Scientist: The target is general stress protein 26 from Bacillaceae. Its site combines strands with neighbouring helices and loops, and the binder is a three-helix miniprotein of 64 residues.

Target sequence: MSQQEIKSEIERILDHNKVGTMATVQNGKPHSRYMTFFRDGLTLYTATDKDTHKVDELNQNPFTHILLGYEGEGVGDEFVEFEGRVQQSDSEEIKKKVWNPHLENWFSGPNDPNLLILEIIPEQISLMNKKDLKRRLLEL

Starting binder: GLTEEEKQELVRRVKKQVEKVKGGEPGEERRRVVAFAVEVAHKLKREGNEELKLEVVTMLNVLQ

This is the structural model for those sequences.
């Protein structure tokens, strides 16, 4: 596959599969949880509550790994391995794009002081192909 | 398949369970709530109900 084909496949998987696992580290030990993600370019975003353990963990160690796209349909399912560095987003434009009406169940609105948008900047992205079981590294 | 009322009942049950464990410590009860939320989201995906699925998966963002 060409680099453009790999990138297109990754973008499609990230757009179609919004739920993945996000790893953090606390005192050298891994933690993970399910998160939802919004894609802008090759950057991922997620809305969360600043008063969660994952936020404290990321403040101490900003590196993460995300698995996204595995459907469980059998051998060779396509998924993305996304290695990244997390930071807080101050962008009102990104917040508006990430905001969905269901967040109103948990926040008073986009300006709720507990609402935090995490920006996950990619350092390495790989496409795992479902038919040939090859790992394809996207050149960033 | 599930009726609309049955789907909305599942979502309401997930929401109530998430409310009980949100902001608490990691533990067995929270793991059960996450597993239930994921199961319900998967069922809603199979039913083609993207809006209710989105409501459930949004809860995952604030839970852990």
């Amino acid at each position: 596959m060409s680099q453009q084909e790999i990138k297109s496949e990754i973008e499609r998987i990230l757009d179609h599969n919004k739920v993945g696992t996000m790893a953090t580290v606390q005192n050298g030990k891994p933690h993970s949880r399910y998160m939802t993600f919004f894609r802008d370019g090759l950057t991922l975003y997620t809305a969360t509550d600043k008063d969660t353990h994952k936020v404290d963990e990321l403040n101490q160690n900003p590196f993460t790994h995300i698995l996204l796209g595995y459907e469980g349909e059998g051998v060779g399912d396509e998924f993305v391995e996304f290695e990244g560095r997390v930071q807080q987003s101050d962008s009102e434009e990104i917040k508006k794009k990430v905001w969905n009406p269901h967040l109103e169940n948990w926040f008073s609105g986009p300006n709720d002081p507990n609402l935090l948008i995490l920006e996950i900047i990619p350092e390495q992205i790989s496409l795992m192909n479902k038919k040939d079981l090859k790992r394809r590294l996207l050149e960033l | 398949g599930l009726t609309e009322e049955e789907k909305q009942e599942l979502v309401r049950r997930v929401k109530k369970q998430v409310e009980k464990v949100k902001g608490g410590e990691p533990g067995e009860e929270r793991r059960r709530v996450v597993a239930f939320a994921v199961e319900v989201a998967h069922k809603l995906k199979r039913e083609g109900n993207e809006e209710l699925k989105l409501e459930v998966v949004t809860m995952l963002n604030v839970l852990q």

How do they meet?

Colleague: Every structure and outcome here is predicted by computation, not measured. Binder helix 3 lies across the site, its N61 hydrogen bonding to target T36, T46 and A47. Helix 1 rests against target W106, and helix 2 reaches target Y34 and E71.

Scientist: Each binder mutant is compared with the best design so far, the parent sequence. What do K15->Y and K22->Y in helix 1 do?

Colleague: Predicted binding is far weaker, with no reliable placement. Both lysines normally touch target W106, with K15 hydrogen bonding to target N105 and K22 pairing with target D49. Lost charge or added bulk could be responsible.

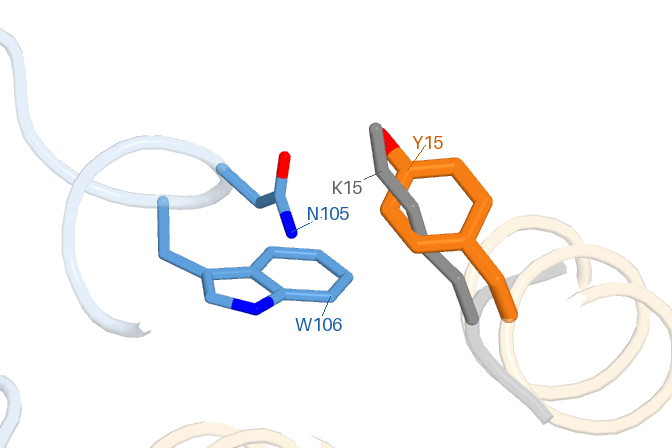
K15->Y beside target N105 and W106, with the old side chain gray, the new one orange and target residues blue. Each close-up shows one of several predicted models, with close polar atoms joined by dashes; a bond that most other predictions lack is treated as absent in the text.

Scientist: And K45->R, E55->P and N61->Y?

Colleague: The modelled interface deteriorates sharply, leaving the binder's position uncertain. The original residues supply a salt bridge to target E71, packing against target H102 and the hydrogen bonds around target T36, respectively. Proline may distort helix 3, and tyrosine may crowd the strands.

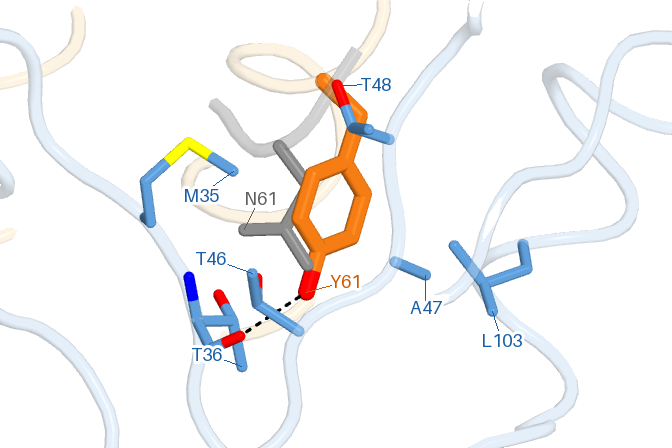
N61->Y among target M35, T36, T46, A47 and T48.

Scientist: What about K22->A with E25->D in the following loop?

Colleague: That mutant is a poorer predicted binder. Alanine gives up the salt bridge to target D49 and contact with W106, which probably outweighs a new bridge from binder K45 to target E73. Neither acid at position 25 engages the target consistently.

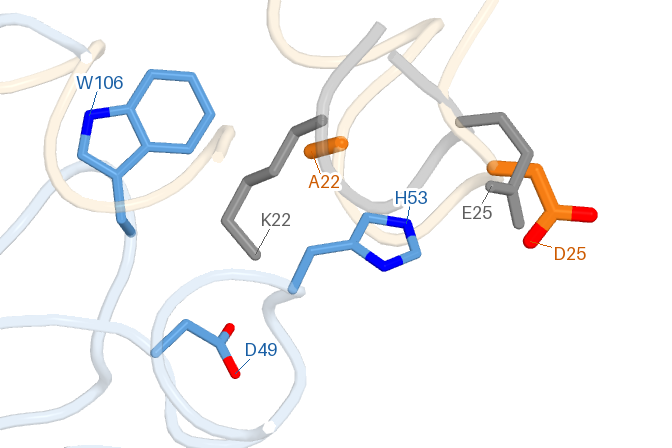
K22->A and E25->D with target D49, H53 and W106.

Scientist: Suppose helix 3 takes E51->D, E55->F and N61->A.

Colleague: Predicted binding becomes much weaker, and no dependable arrangement emerges. In the parent sequence both glutamates meet target H102. Alanine cannot reproduce the side-chain hydrogen bonds of binder N61, a plausible cause, though the mutations aren't separated.

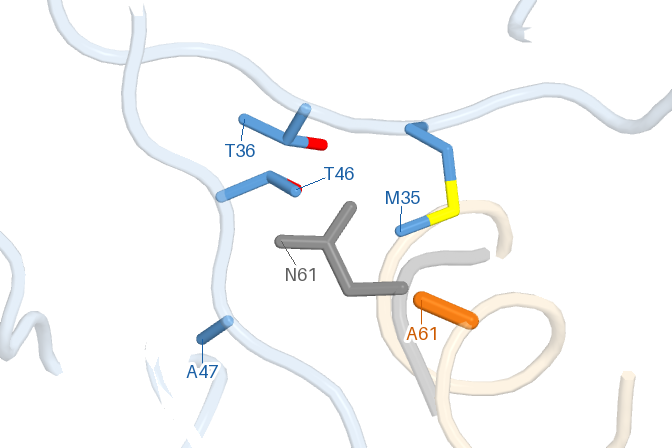
N61->A beside target M35, T36, T46 and A47.

Scientist: How do V18->I, E55->F and M59->A fare?

Colleague: They make a far poorer predicted binder that cannot be placed with confidence. Binder V18 and M59 originally pack against target W106, and E55 against target H102. Enlarging one neighbour of the tryptophan while shortening another may spoil the fit.

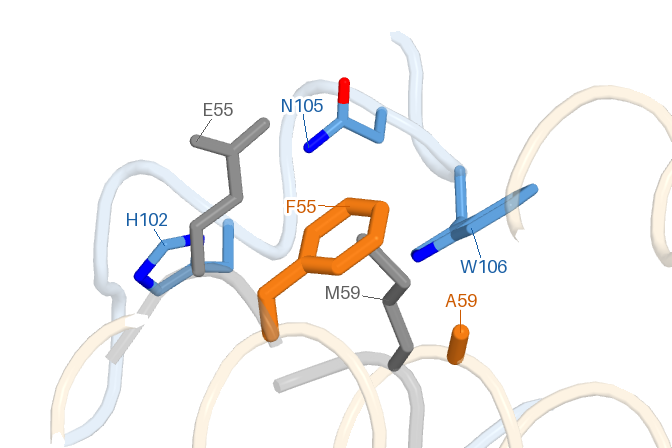
E55->F and M59->A near target H102, N105 and W106.

Scientist: What happens with K22->W and E25->Y?

Colleague: The modelled interface deteriorates. Binder W22 still touches target W106 but cannot form the salt bridge to D49, and binder Y25 finds no lasting partner. As with alanine, the missing charge at position 22 seems to matter in this parent sequence.

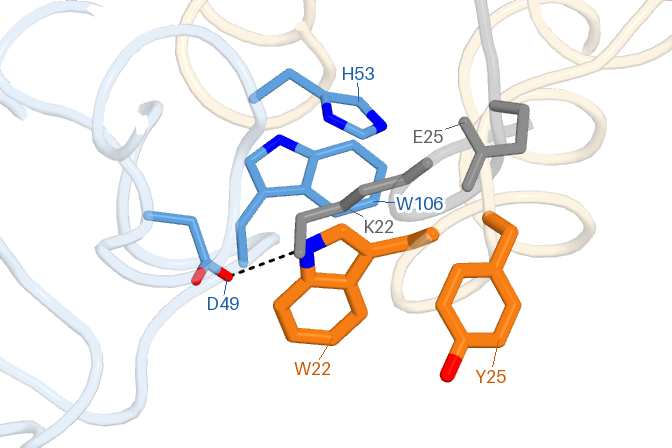
K22->W and E25->Y with target D49, H53 and W106.

Scientist: And V21->R in helix 1 with E51->D?

Colleague: Predicted binding is stronger, so both enter the parent sequence. Binder D51 keeps the hydrogen bonds to target H102 while shedding the packing, and position 21 has no stable contact before or after. The contacts don't explain this gain.

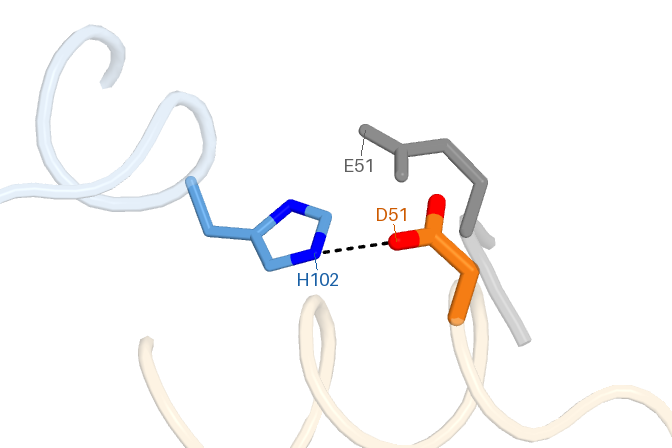
E51->D beside target H102.

Scientist: What comes of E55->S and N61->Y?

Colleague: The mutant is a much poorer predicted binder, with no trustworthy placement. Serine shortens the side chain lying against target H102, and tyrosine replaces the asparagine bonded to target T36 and A47. A compact polar residue seems to suit position 61, although it never changes alone.

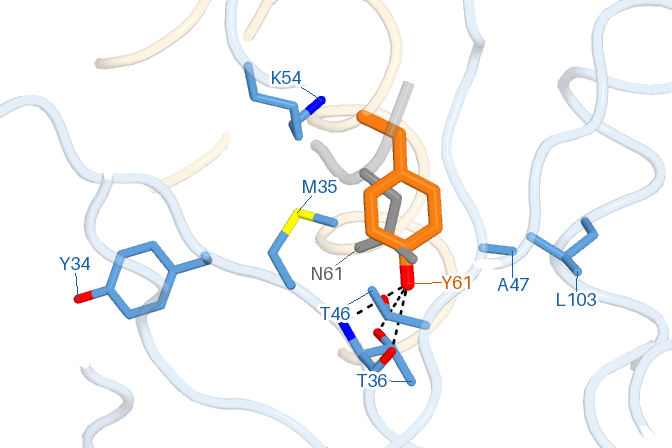
N61->Y amid target Y34, M35, T36, T46, A47 and K54.

Scientist: How about V38->L in helix 2 and K53->E in helix 3?

Colleague: Predicted binding is essentially unchanged, and neither is kept. Leucine rests on target Y34 as valine does. Binder position 53 trades a glancing contact with target V19 for a salt bridge to target K18. Other contacts come and go, but even the added ion pair brings no clear net benefit.

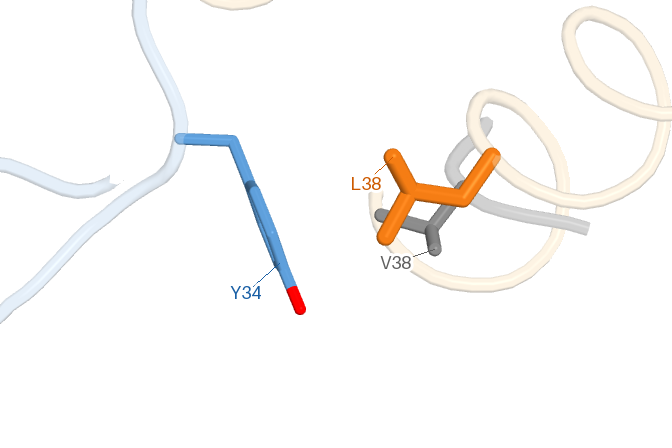
V38->L against target Y34.

Scientist: And V18->K with K53->F?

Colleague: The modelled interface improves, and both carry forward. Binder K18 retains the packing on target W106 and adds a salt bridge to D49, as lysine offers both a hydrocarbon stem and a charged tip. Binder F53 settles against hydrophobic target V19. Either could help. Binder V11 and V14 also reach target W106, while binder E19 leaves it and K15 loses target N105.

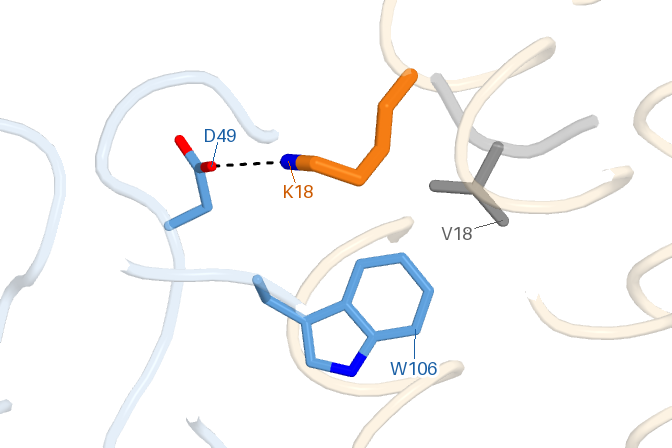
V18->K near target D49 and W106, with the old binder laid onto the new pose.

Scientist: What do V11->I in helix 1 and P26->E in the loop give?

Colleague: A better predicted binder, which becomes the parent sequence. Binder I11 keeps the contact with target W106 using a larger hydrophobic group. Binder E26 preserves the packing on target H53 and adds a hydrogen bond that proline's side chain cannot make. Both may contribute.

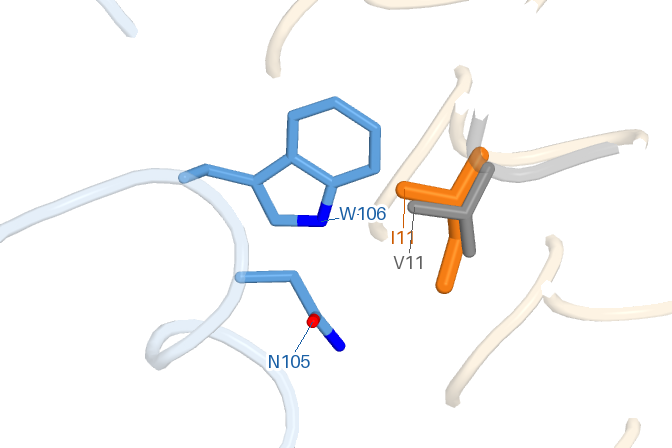
V11->I beside target N105 and W106.

Scientist: Take G23->K, R30->Y and Q64->E together.

Colleague: Predicted binding is stronger, and all three are retained. In helix 2, binder Y30 packs against target H53, which arginine only grazes. Terminal E64 keeps glutamine's packing on target R33 and backbone bonds to H53 and K54, and its charge may suit those basic neighbours. Binder position 23 stays out of contact. The credit can't be divided.

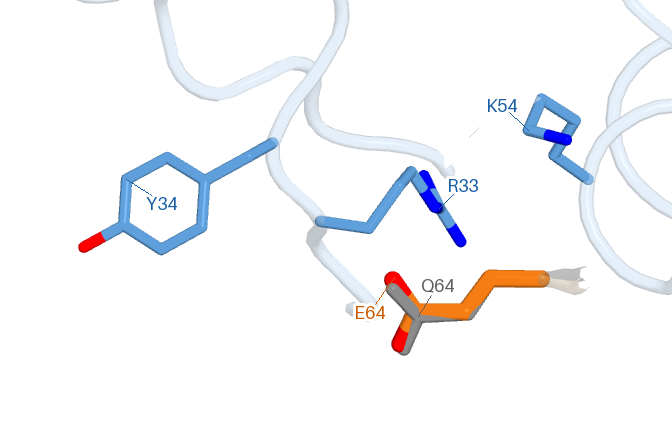
Q64->E near target R33, Y34 and K54.

Scientist: What about K22->Y, V62->F and E64->R?

Colleague: The modelled interface deteriorates greatly, despite new contacts. Binder K22 by now only brushes target D51, whereas tyrosine reaches target D51, T52, H53 and D56. Binder F62 adds target T48 and L103 to W106 and F107. However, binder R64 loses the terminal backbone bonds, K18 leaves target W106, and R21 loses a hold it has acquired on target D51. The larger side chains may displace more useful interactions.

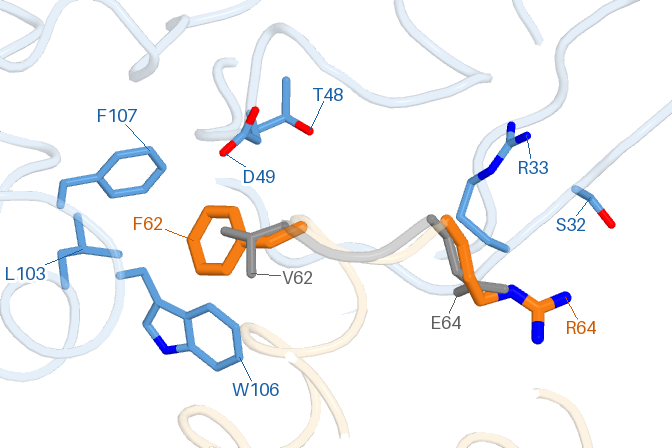
V62->F and E64->R with target R33, T48, L103, W106 and F107.

Scientist: And shortening two side chains, with E26->D and M59->V?

Colleague: Predicted binding is far weaker. Binder D26 loses both the hydrogen bond and the packing with target H53, perhaps because aspartate lacks the reach. V59 in helix 3 still touches target W106, but binder K18 no longer does, and R21 loses contacts with target D51. New contacts along helix 3 apparently don't compensate.

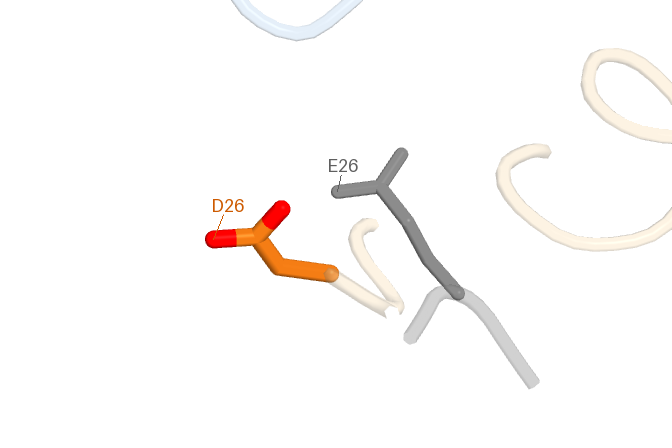
E26->D, with the old binder laid onto the new pose and no target residue close enough to draw.

Scientist: How does the mutant with K18->I, H42->L and E55->F compare?

Colleague: It is a much poorer predicted binder. Isoleucine keeps target W106 but forfeits the salt bridge to D49, and leucine in helix 2 drops histidine's hydrogen bond to target Y34. Phenylalanine still lies against target H102, while binder R21 loses links to target D51 and H53. Hydrophobic packing seems an inadequate substitute for these polar pairings.

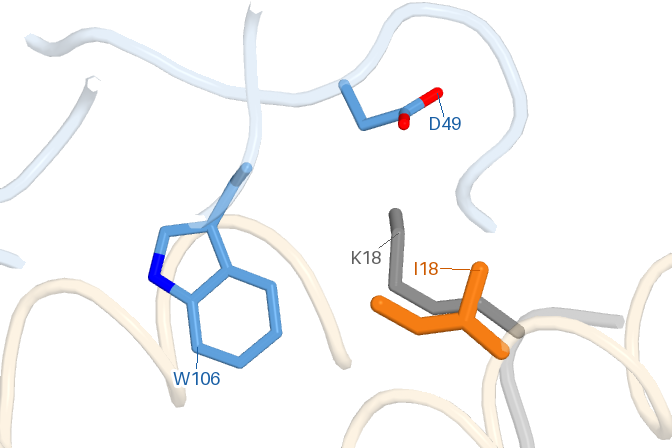
K18->I beside target D49 and W106.

Scientist: What follows from T58->H and L63->E in helix 3?

Colleague: The modelled interface deteriorates severely, with no convincing docked position. Binder T58 normally fits against target H102 and L103, where a ring may be too bulky. Binder L63 only skims target T52, but a charge there could disturb the binder's own packing.

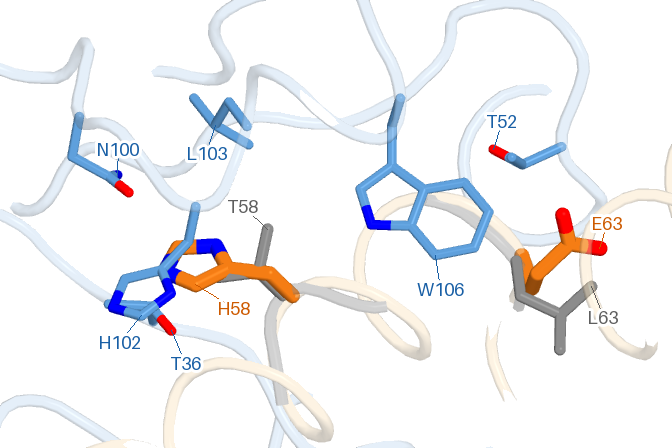
T58->H and L63->E with target T52, H102, L103 and W106.

Scientist: And R21->L with Y30->V?

Colleague: Predicted binding is weaker. In this parent sequence, binder R21 forms salt bridges to target D51 and D56 and a hydrogen bond to H53. Leucine merely grazes that histidine, and valine loses tyrosine's packing against it. Binder E26, H42 and E64 also lose contacts, suggesting that the loosening spreads.

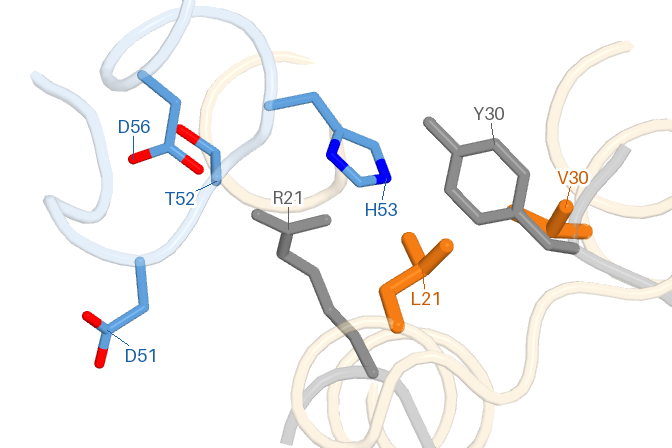
R21->L and Y30->V near target D51, T52, H53 and D56.

Scientist: What about I11->H, K18->A and L63->K?

Colleague: The result is a far poorer predicted binder whose placement is unresolved. Binder I11 and K18 ordinarily lie against target W106. Histidine is more polar than isoleucine, and alanine cannot pair with target D49, so helix 1 may lose its grip. Putting a charge at binder position 63, near target T52, may also contribute.

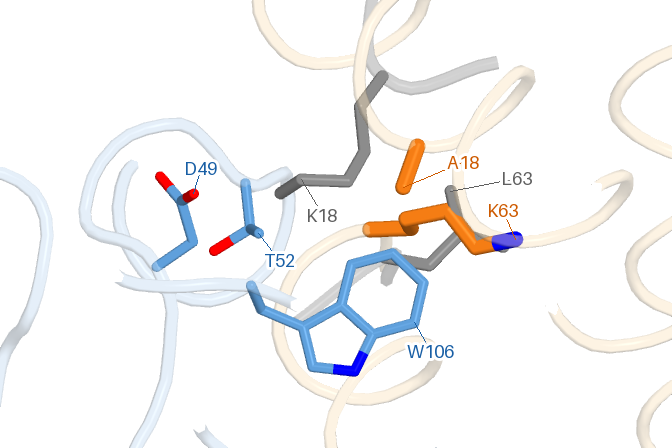
K18->A and L63->K with target D49, T52 and W106, the mutant laid onto the earlier design's pose.

Scientist: And E55->D with E64->R?

Colleague: The modelled interface deteriorates. Binder D55 exchanges packing on target H102 for a hydrogen bond. Binder R64 keeps target R33 and K54 but loses the backbone bond to H53. Elsewhere, despite some gains, binder R21 loses its bridge to target D51, and Y30 and V38 lose their packing. Repulsion from target R33 and K54 would fit both mutants carrying R64, though neither isolates it.

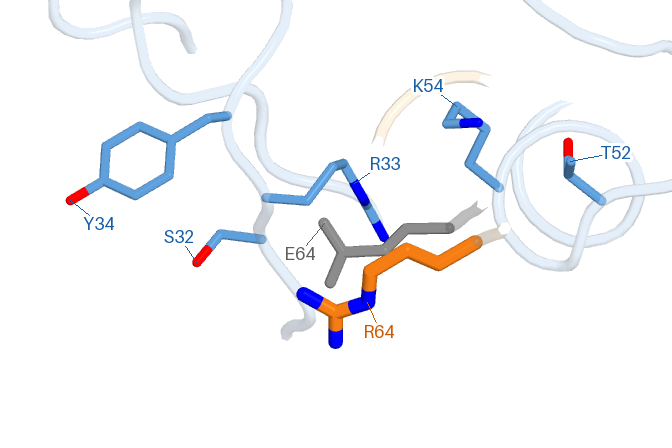
E64->R beside target R33, Y34, T52 and K54.

Scientist: Which design is best overall?

Colleague: The one carrying V11->I, V18->K, V21->R, G23->K, P26->E, R30->Y, E51->D, K53->F and Q64->E. It is a far better predicted binder than the start, and its interface is modelled with confidence.

Final binder: GLTEEEKQELIRRVKKQKEKRKKGEEGEEYRRVVAFAVEVAHKLKREGNEDLFLEVVTMLNVLE

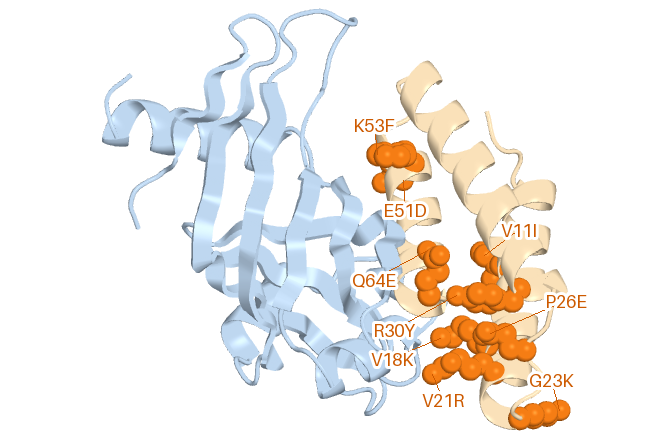
The whole final complex, with the target pale blue, the binder pale orange and side chains that differ from the start as orange spheres.

Scientist: So what does this target want from a binder?

Colleague: The predictions favor surrounding target W106 with hydrocarbon from binder I11, V14, M59 and V62 and the stems of K15 and K18, with a lysine reaching target D49. Around target H53 they favor arginine at binder position 21 for the nearby aspartates, glutamate's reach at 26 and an aromatic ring at 30.

Along helix 3, they favor hydrophobic F53 and V57 against target V19, D51 and compact T58 at target H102, and N61 hydrogen bonding to the strands. Just beyond, terminal E64 sits beside target R33, while binder H42 and K45 supply polar partners for target Y34 and E71.

They argue against replacing binder N61, leaving target D49 unpaired, shortening the side chains around target H53, crowding binder positions 58 and 62, or ending in arginine. Because the mutations come in groups, each preference remains an inference.